# A minibinder against the strands of an XRE family regulator

A phenylalanine lies on the strands that form this binding site, offering a flat, nonpolar ring to an approaching helix. The target is an XRE family transcriptional regulator from Solirubrobacterales, and the binder is a helical protein of 83 residues. All structures here are predictions, and every effect on binding is computed from them rather than measured.

Target sequence: MPNDIVKVVGDNLRRLRAQKGQSLSELARSSGVAKATLSALEGGRGNPTLETMSAIAAALQLPMGDLITAADPAPVQVVRSDEGTDIPGTANDLRLIARFTPGGTVEVYEASWPRRSTRNAGGHGPGTREHVFVTRGGLKVGPLGREVGLAGGDYATFAADEPHLYEARANTRALLLMQWAPGLPQAAAPAAGATAPGT

Starting binder: SRRERLRRLEEEHPEEFKEFRELMRELEERVKEKVDNEDDEEDRRNLRAFVGFVATVALELALNGSPEMMLDFVKFAIKYVKR

Here is the predicted structure of the unmutated complex.
Amino acid sequence: MPNDIVKVVGDNLRRLRAQKGQSLSELARSSGVAKATLSALEGGRGNPTLETMSAIAAALQLPMGDLITAADPAPVQVVRSDEGTDIPGTANDLRLIARFTPGGTVEVYEASWPRRSTRNAGGHGPGTREHVFVTRGGLKVGPLGREVGLAGGDYATFAADEPHLYEARANTRALLLMQWAPGLPQAAAPAAGATAPGT
Amino acid sequence: SRRERLRRLEEEHPEEFKEFRELMRELEERVKEKVDNEDDEEDRRNLRAFVGFVATVALELALNGSPEMMLDFVKFAIKYVKR
């Protein structure tokens, strides 16, 4: 049976790309995602991974929640522990559990890393800030060259518009908050099409 | 300066900061209840740390977003602990 997230992503991608006035070819160039992959996703097919969704969201200069949340959500949503939008990744999984304000200017994710995993992430949009609270395990996190180690109960925040990493030596769970600059999806075309954004 | 920025923001939005303090008190009470019923010492410690995390992030959201974001985040945190 089709995954609900695949249909939601396909509908959103088509709508948001059209709003930006971009062709599939233009989005492929700016996101670094193959045109065939984008076409499949818009058709409600494929496997929307964290890496792919992050790259598309960065290219469109929108919060990732705009891609993975139904276009007409209730004004306030409660996500139970067995619900939410799962986004599998190569090194870690994310689960969107809350969005504040229309357009998702703050998004809250439950994140999990299996032990001995590393995820390198490119910068998100300009002015993006990330907040990390480790709920179990341990996580090395932060901008490249300025990473910090967090144990359970520890919190860090950093500018997420530059390259950063996550490294778990043990099975690790955290809350991640993505704070996007309020009210401003960037309308300008992306200047650097070869960016490989993560998370 | 961060202290000054928060002070000015509170002066401009006194009702929101009053509500923030009330919501934080509610969060503390719910966390205390959950700590009292938690057997694992590490989980108890992490639950206590959660209150500080929420306060810190909420104030950052007020400064870099809006007092409404501050309130919405604390409301989320209260619901999150309840589950």

That phenylalanine is the target's F133. Helix 3 of the binder crosses it, while helix 4 lies over target I97, F100 and V108. Mutations are always in the binder, and each mutant is compared with the parent, the best design so far.

## Helix 4 and the end of helix 3

What does M69→N do to a helix 4 residue that rests against target T101? It is predicted to be neutral, so the parent stays. The asparagine hydrogen-bonds to the backbone of target P102, perhaps trading one modest contact for another.

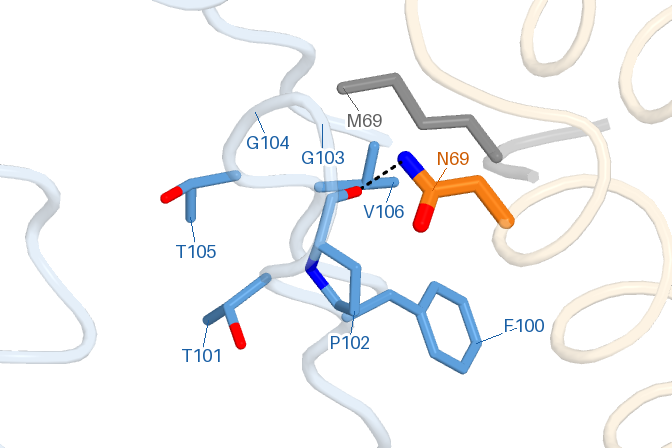
M69→N beside target T101 and P102, with the old side chain gray, the new one orange and target residues blue. Throughout, dashed lines are the polar contacts of just the one model drawn; a bond that most other predictions lack is treated as absent in the text.

How does L61→T + M69→W + D72→V fare, when L61 meets target V106 and Q179, M69 meets T101 and D72 meets F100? Predicted binding is much weaker, and the model cannot place the binder reliably. A shortened leucine or a bulky tryptophan could be responsible, but the effects cannot be separated.

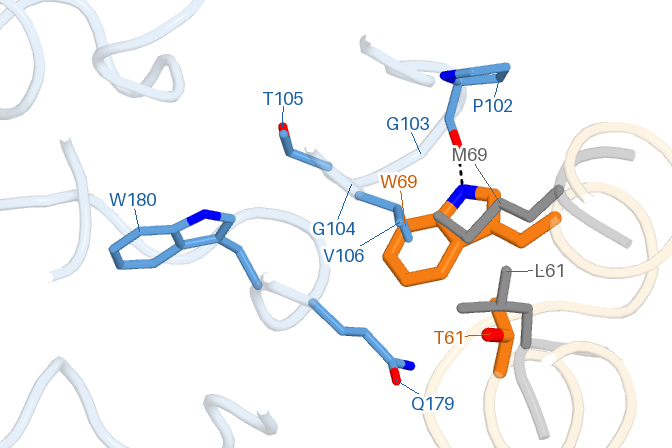
M69→W and L61→T near target P102, V106 and Q179.

Does F73→L matter, given that this helix 4 ring touches target F100 and L177? The mutation is predicted to be harmless, though it is not kept. Leucine reaches both partners, suggesting that a smaller nonpolar side chain is enough here.

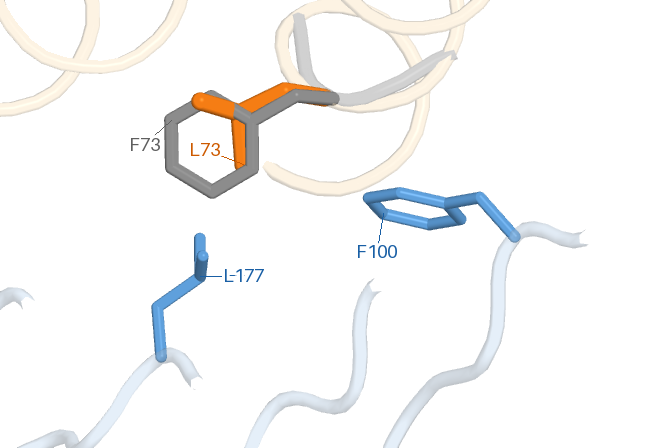
F73→L beside target F100 and L177, with the old binder laid onto the new pose.

What about F76→Y, one turn along, where the ring sits against target I97, A98 and V108? This mutant is far less likely to bind, by the model, and has no dependable pose. Tyrosine adds only a hydroxyl, which may be hard to fit or hydrogen-bond among these nonpolar groups.

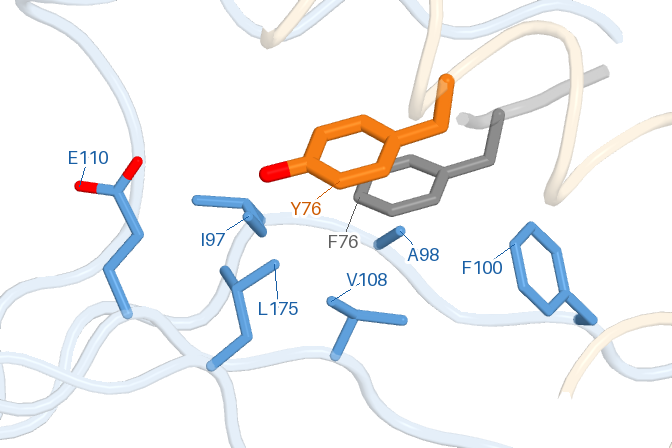
F76→Y among target I97, A98, F100 and V108.

## Helix 3 across the sheet

What follows from A49→Y, at an alanine facing target F133 and G153? The mutant is predicted to bind more weakly. Tyrosine touches the same residues, but the binder shifts, probably to make room for the ring. A new salt bridge from binder E42 to target R136 evidently does not compensate.

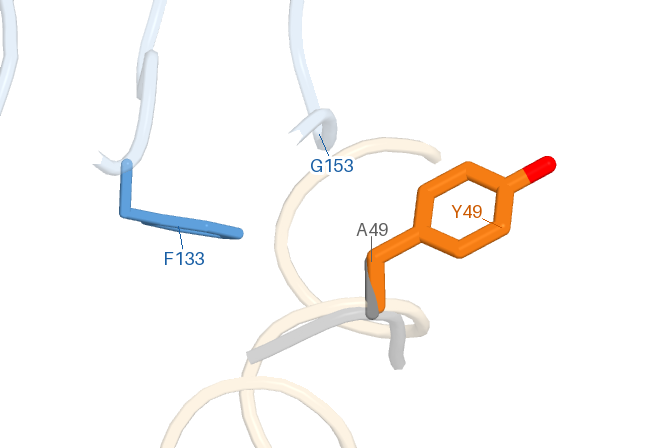
A49→Y against target F133 and G153.

How does the interface respond to F53→W + V57→W + Y80→N? In the parent, F53 touches target F133, Y155 and L177, V57 touches H131 and Y155, and Y80 on helix 4 lies against I97 and L175 while hydrogen-bonding to E110. The combination is predicted to be strongly deleterious, leaving the binder's placement uncertain. Crowding by the tryptophans and loss of the tyrosine are both plausible causes.

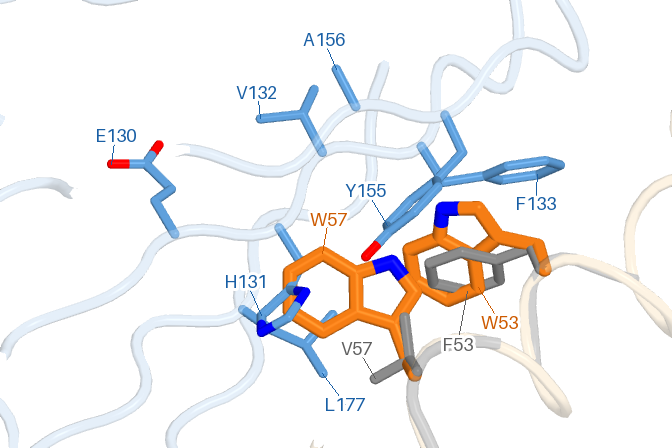
V57→W and F53→W near target H131, F133 and Y155, with the mutant laid onto the parent's pose.

## Around the rim and beyond

What is the effect of D72→N, which removes a negative charge next to target F100? Predicted binding is about the same, and the parent stands. Asparagine keeps that contact and adds target V76, while other contacts rearrange. The charge seems to matter little.

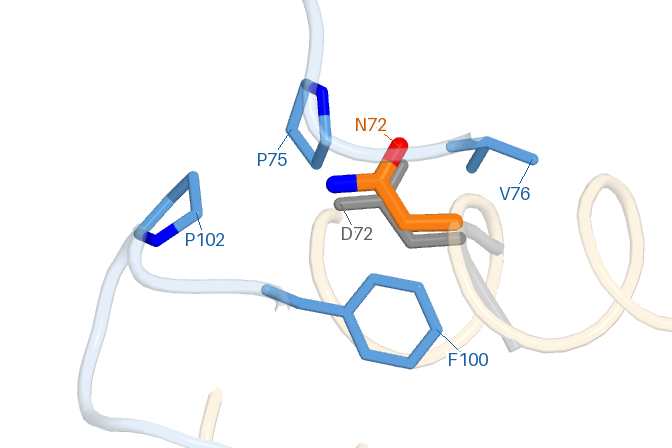
D72→N beside target V76 and F100.

And K79→T, at a helix 4 lysine that only grazes target V78? It is predicted to be neutral and is not retained. Threonine sits more firmly against V78, but this peripheral contact apparently adds little.

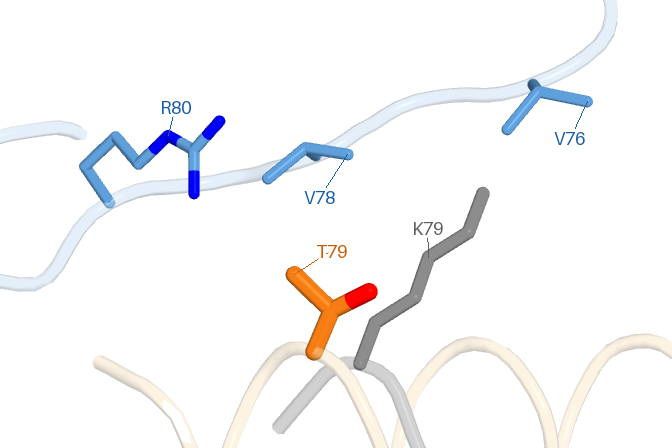
K79→T near target V76, V78 and R80.

What happens with A49→I + L61→D + R83→Q? A49 faces target F133 and G153, L61 meets V106 and Q179, and the terminal R83 touches S81 and forms a salt bridge with E110, close to the like-charged R95. Predicted binding is far weaker, with no trustworthy complex. Added bulk at 49, a charge against valine and the loss of a salt bridge could each contribute.

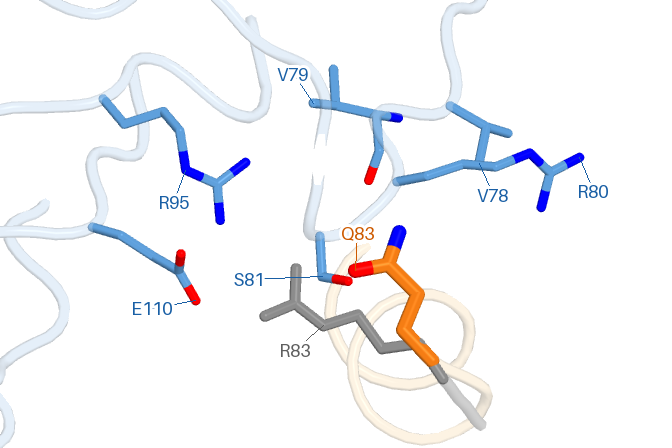
R83→Q near target S81, R95 and E110, with the mutant laid onto the parent's pose.

Does K18→E, a charge reversal on helix 2 away from the interface, have any effect? It is predicted to be harmless, and the parent is unchanged. Like the lysine, the glutamate makes no lasting contact with the target, which probably explains the indifference.

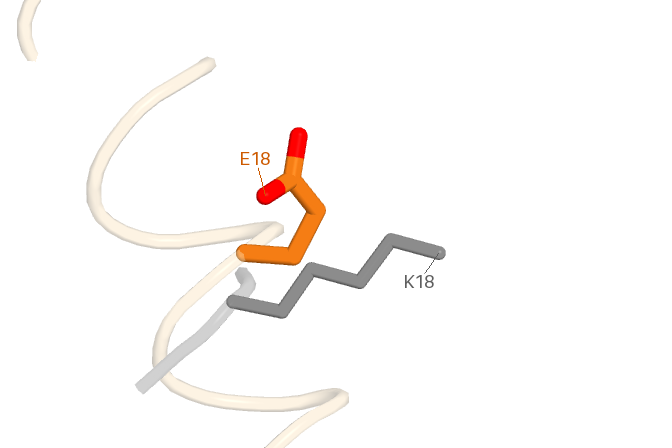
K18→E, with no target residue close enough to be drawn.

What of D43→S, at a helix 3 aspartate that forms a salt bridge with target R136? The mutant is about as likely to bind, by the model, and is not adopted. Serine finds no regular partner. Exposed salt bridges compete with water, and this one appears dispensable.

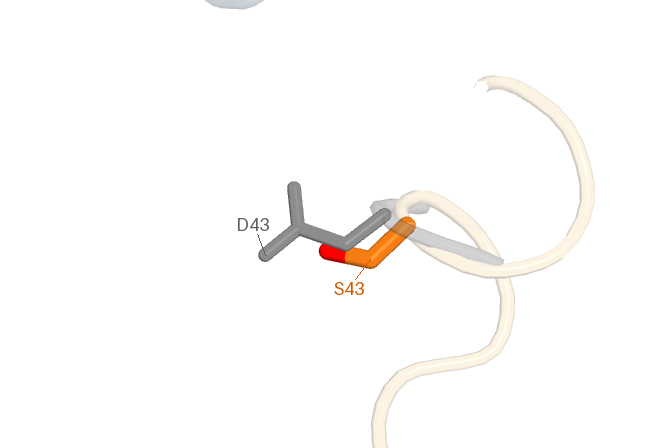
D43→S, with the old binder laid onto the new pose and no target residue close enough to be drawn.

## Side chains over the strands

How does L61→H behave at the helix 3 contact with target V106 and Q179? It is predicted to be very harmful, and the model finds no convincing pose. A flat, polar ring probably covers V106 poorly compared with leucine. The position may also have contributed to the earlier losses involving threonine and aspartate.

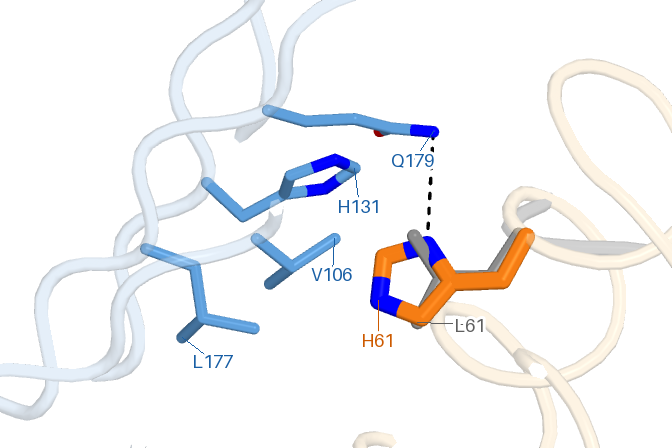
L61→H among target V106, H131, L177 and Q179.

Is F76→L any different from the tyrosine mutant at the patch of target I97, A98 and V108? It too is predicted to bind much more weakly, without a reliable pose. Leucine is nonpolar but smaller, so the two mutants together suggest that this spot needs both phenylalanine's shape and its lack of polarity.

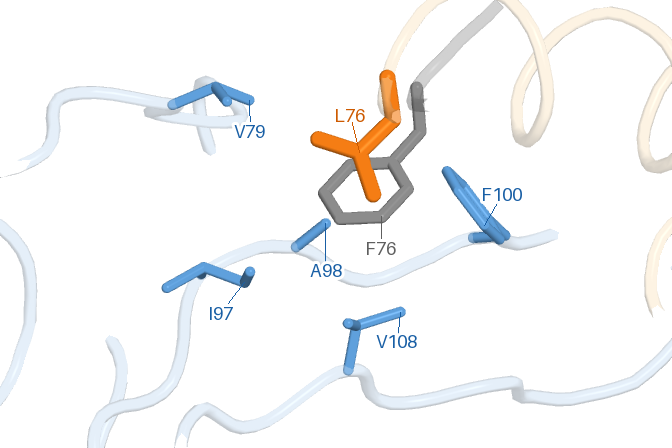
F76→L among target I97, A98, F100 and V108.

What comes of E60→R + L61→F + F76→Y, where E60 brushes target Q179, L61 meets V106 and Q179, and F76 covers I97, A98 and V108? Predicted binding is much weaker, and the pose is unresolved. F76→Y causes a large loss alone, so little can be learned about the other mutations.

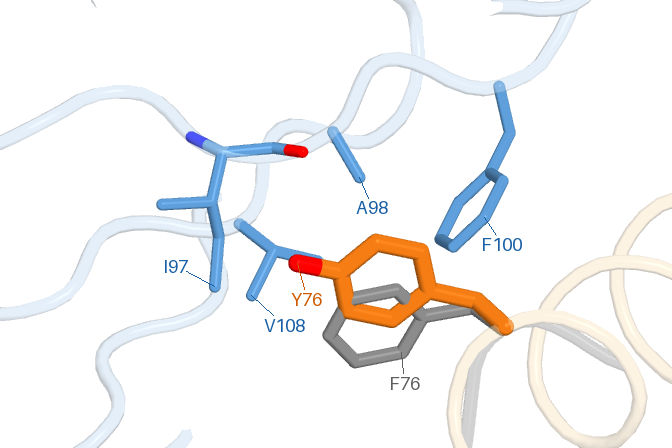
F76→Y near target I97, A98, F100 and V108, with the mutant laid onto the parent's pose.

How about A49→P + N64→D + Y80→D? A49 faces target F133 and G153, N64 skims Q179 and P182, and Y80 contacts I97, L175 and E110. The set is predicted to be highly deleterious, with no credible placement. Proline may disrupt helix 3, and aspartate at 80 may repel target E110, but neither is tested alone.

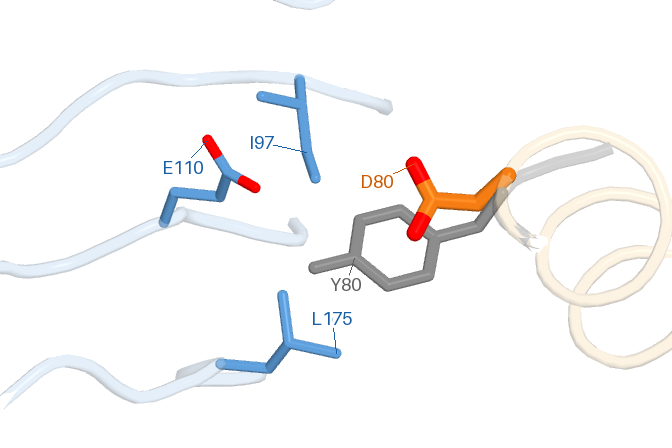
Y80→D near target I97, E110 and L175, with the mutant laid onto the parent's pose.

What does F50→I do at a helix 3 ring whose partner is target F133? The mutant is far less likely to bind, by the model, and settles into no clear pose. Isoleucine is shorter and branches near the backbone, so it may fail to replace the ring-to-ring contact or to support the helix as well.

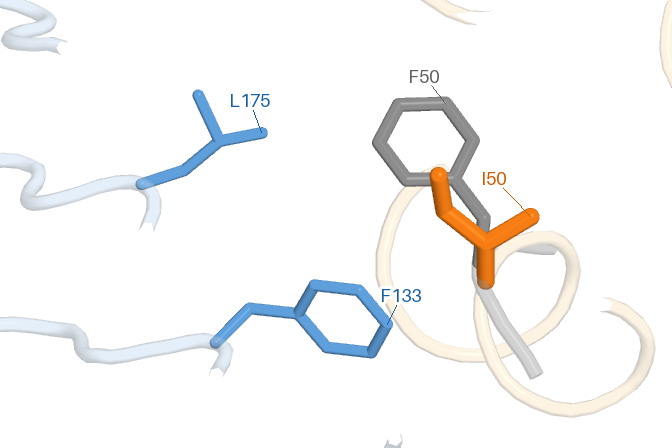
F50→I near target F133 and L175.

## Beside the target's glycines

What results from N46→V, where the helix 3 asparagine hydrogen-bonds to the backbone of target T135 and G153 and touches G152 and G153? Predicted binding is much stronger, and this mutant becomes the parent. Valine gives up the hydrogen bonds but nestles against target F133, T135, G152 and G153. Covering this surface with a compact nonpolar group is probably worth more than bonds that water can also supply.

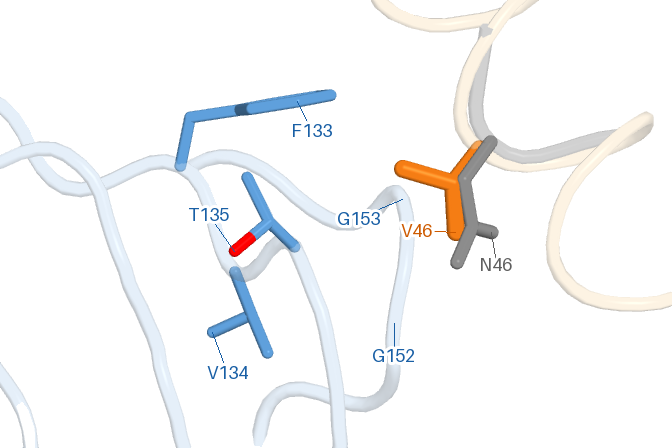
N46→V among target F133, T135, G152 and G153.

How does S66→M + M69→N + D72→N compare with this parent, in which the loop residue S66 has no regular target partner, M69 grazes target T105 and D72 touches F100? The combination is predicted to be beneficial and is kept. M66 reaches target G103, G104 and V106, N69 hydrogen-bonds to the backbone of P102 and G104, and N72 stays against F100. Each asparagine mutation is neutral alone in the starting design, which hints at a role for methionine, but no mutant isolates it.

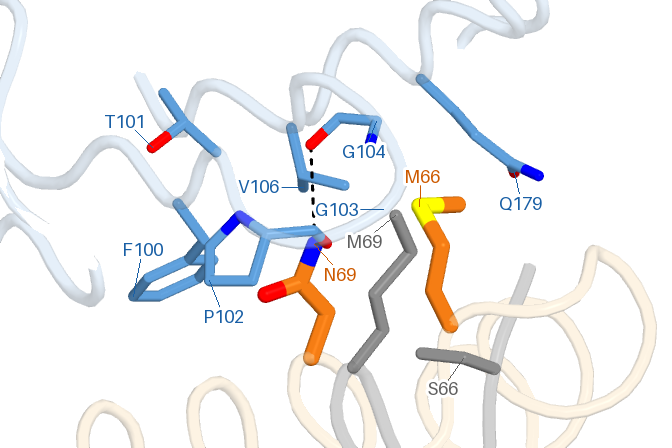
M69→N and S66→M near target P102, G103, G104 and V106.

## What this target wants

The best design carries N46→V + S66→M + M69→N + D72→N. It is predicted to bind much more tightly than the starting binder, through a confidently modelled interface.

Final binder: SRRERLRRLEEEHPEEFKEFRELMRELEERVKEKVDNEDDEEDRRVLRAFVGFVATVALELALNGMPENMLNFVKFAIKYVKR

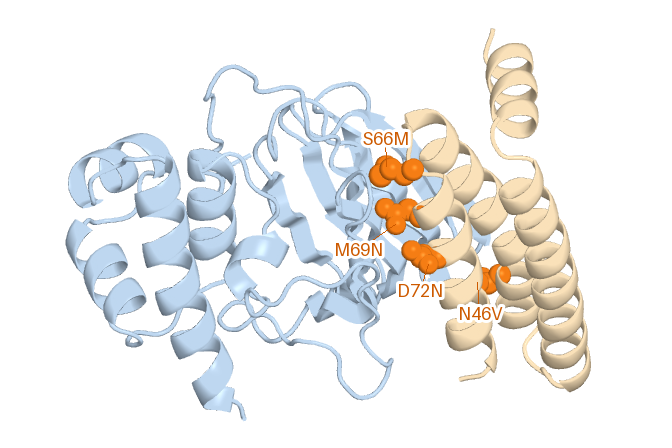
The final complex, with the target pale blue, the binder pale orange and side chains that differ from the start as orange spheres.

The predictions favor closely fitted nonpolar side chains over the target's strands. Around target F133, they favor valine at binder position 46, a small alanine at 49 and phenylalanine at 50. Binder L61 suits target V106, and binder F76 suits I97, A98 and V108, whereas position 73 accepts either phenylalanine or leucine. Binder F53, V57 and Y80 also line the interface, although they are only changed in combinations.

At the target loop from P102 to G104, the model favors M66, N69 and N72 as a set, pairing nonpolar contact with backbone hydrogen bonds. The charges at binder positions 18, 43, 72 and 79 appear individually optional. The predictions argue against a bulky ring at 49, isoleucine at 50, histidine at 61, and either tyrosine or leucine at 76.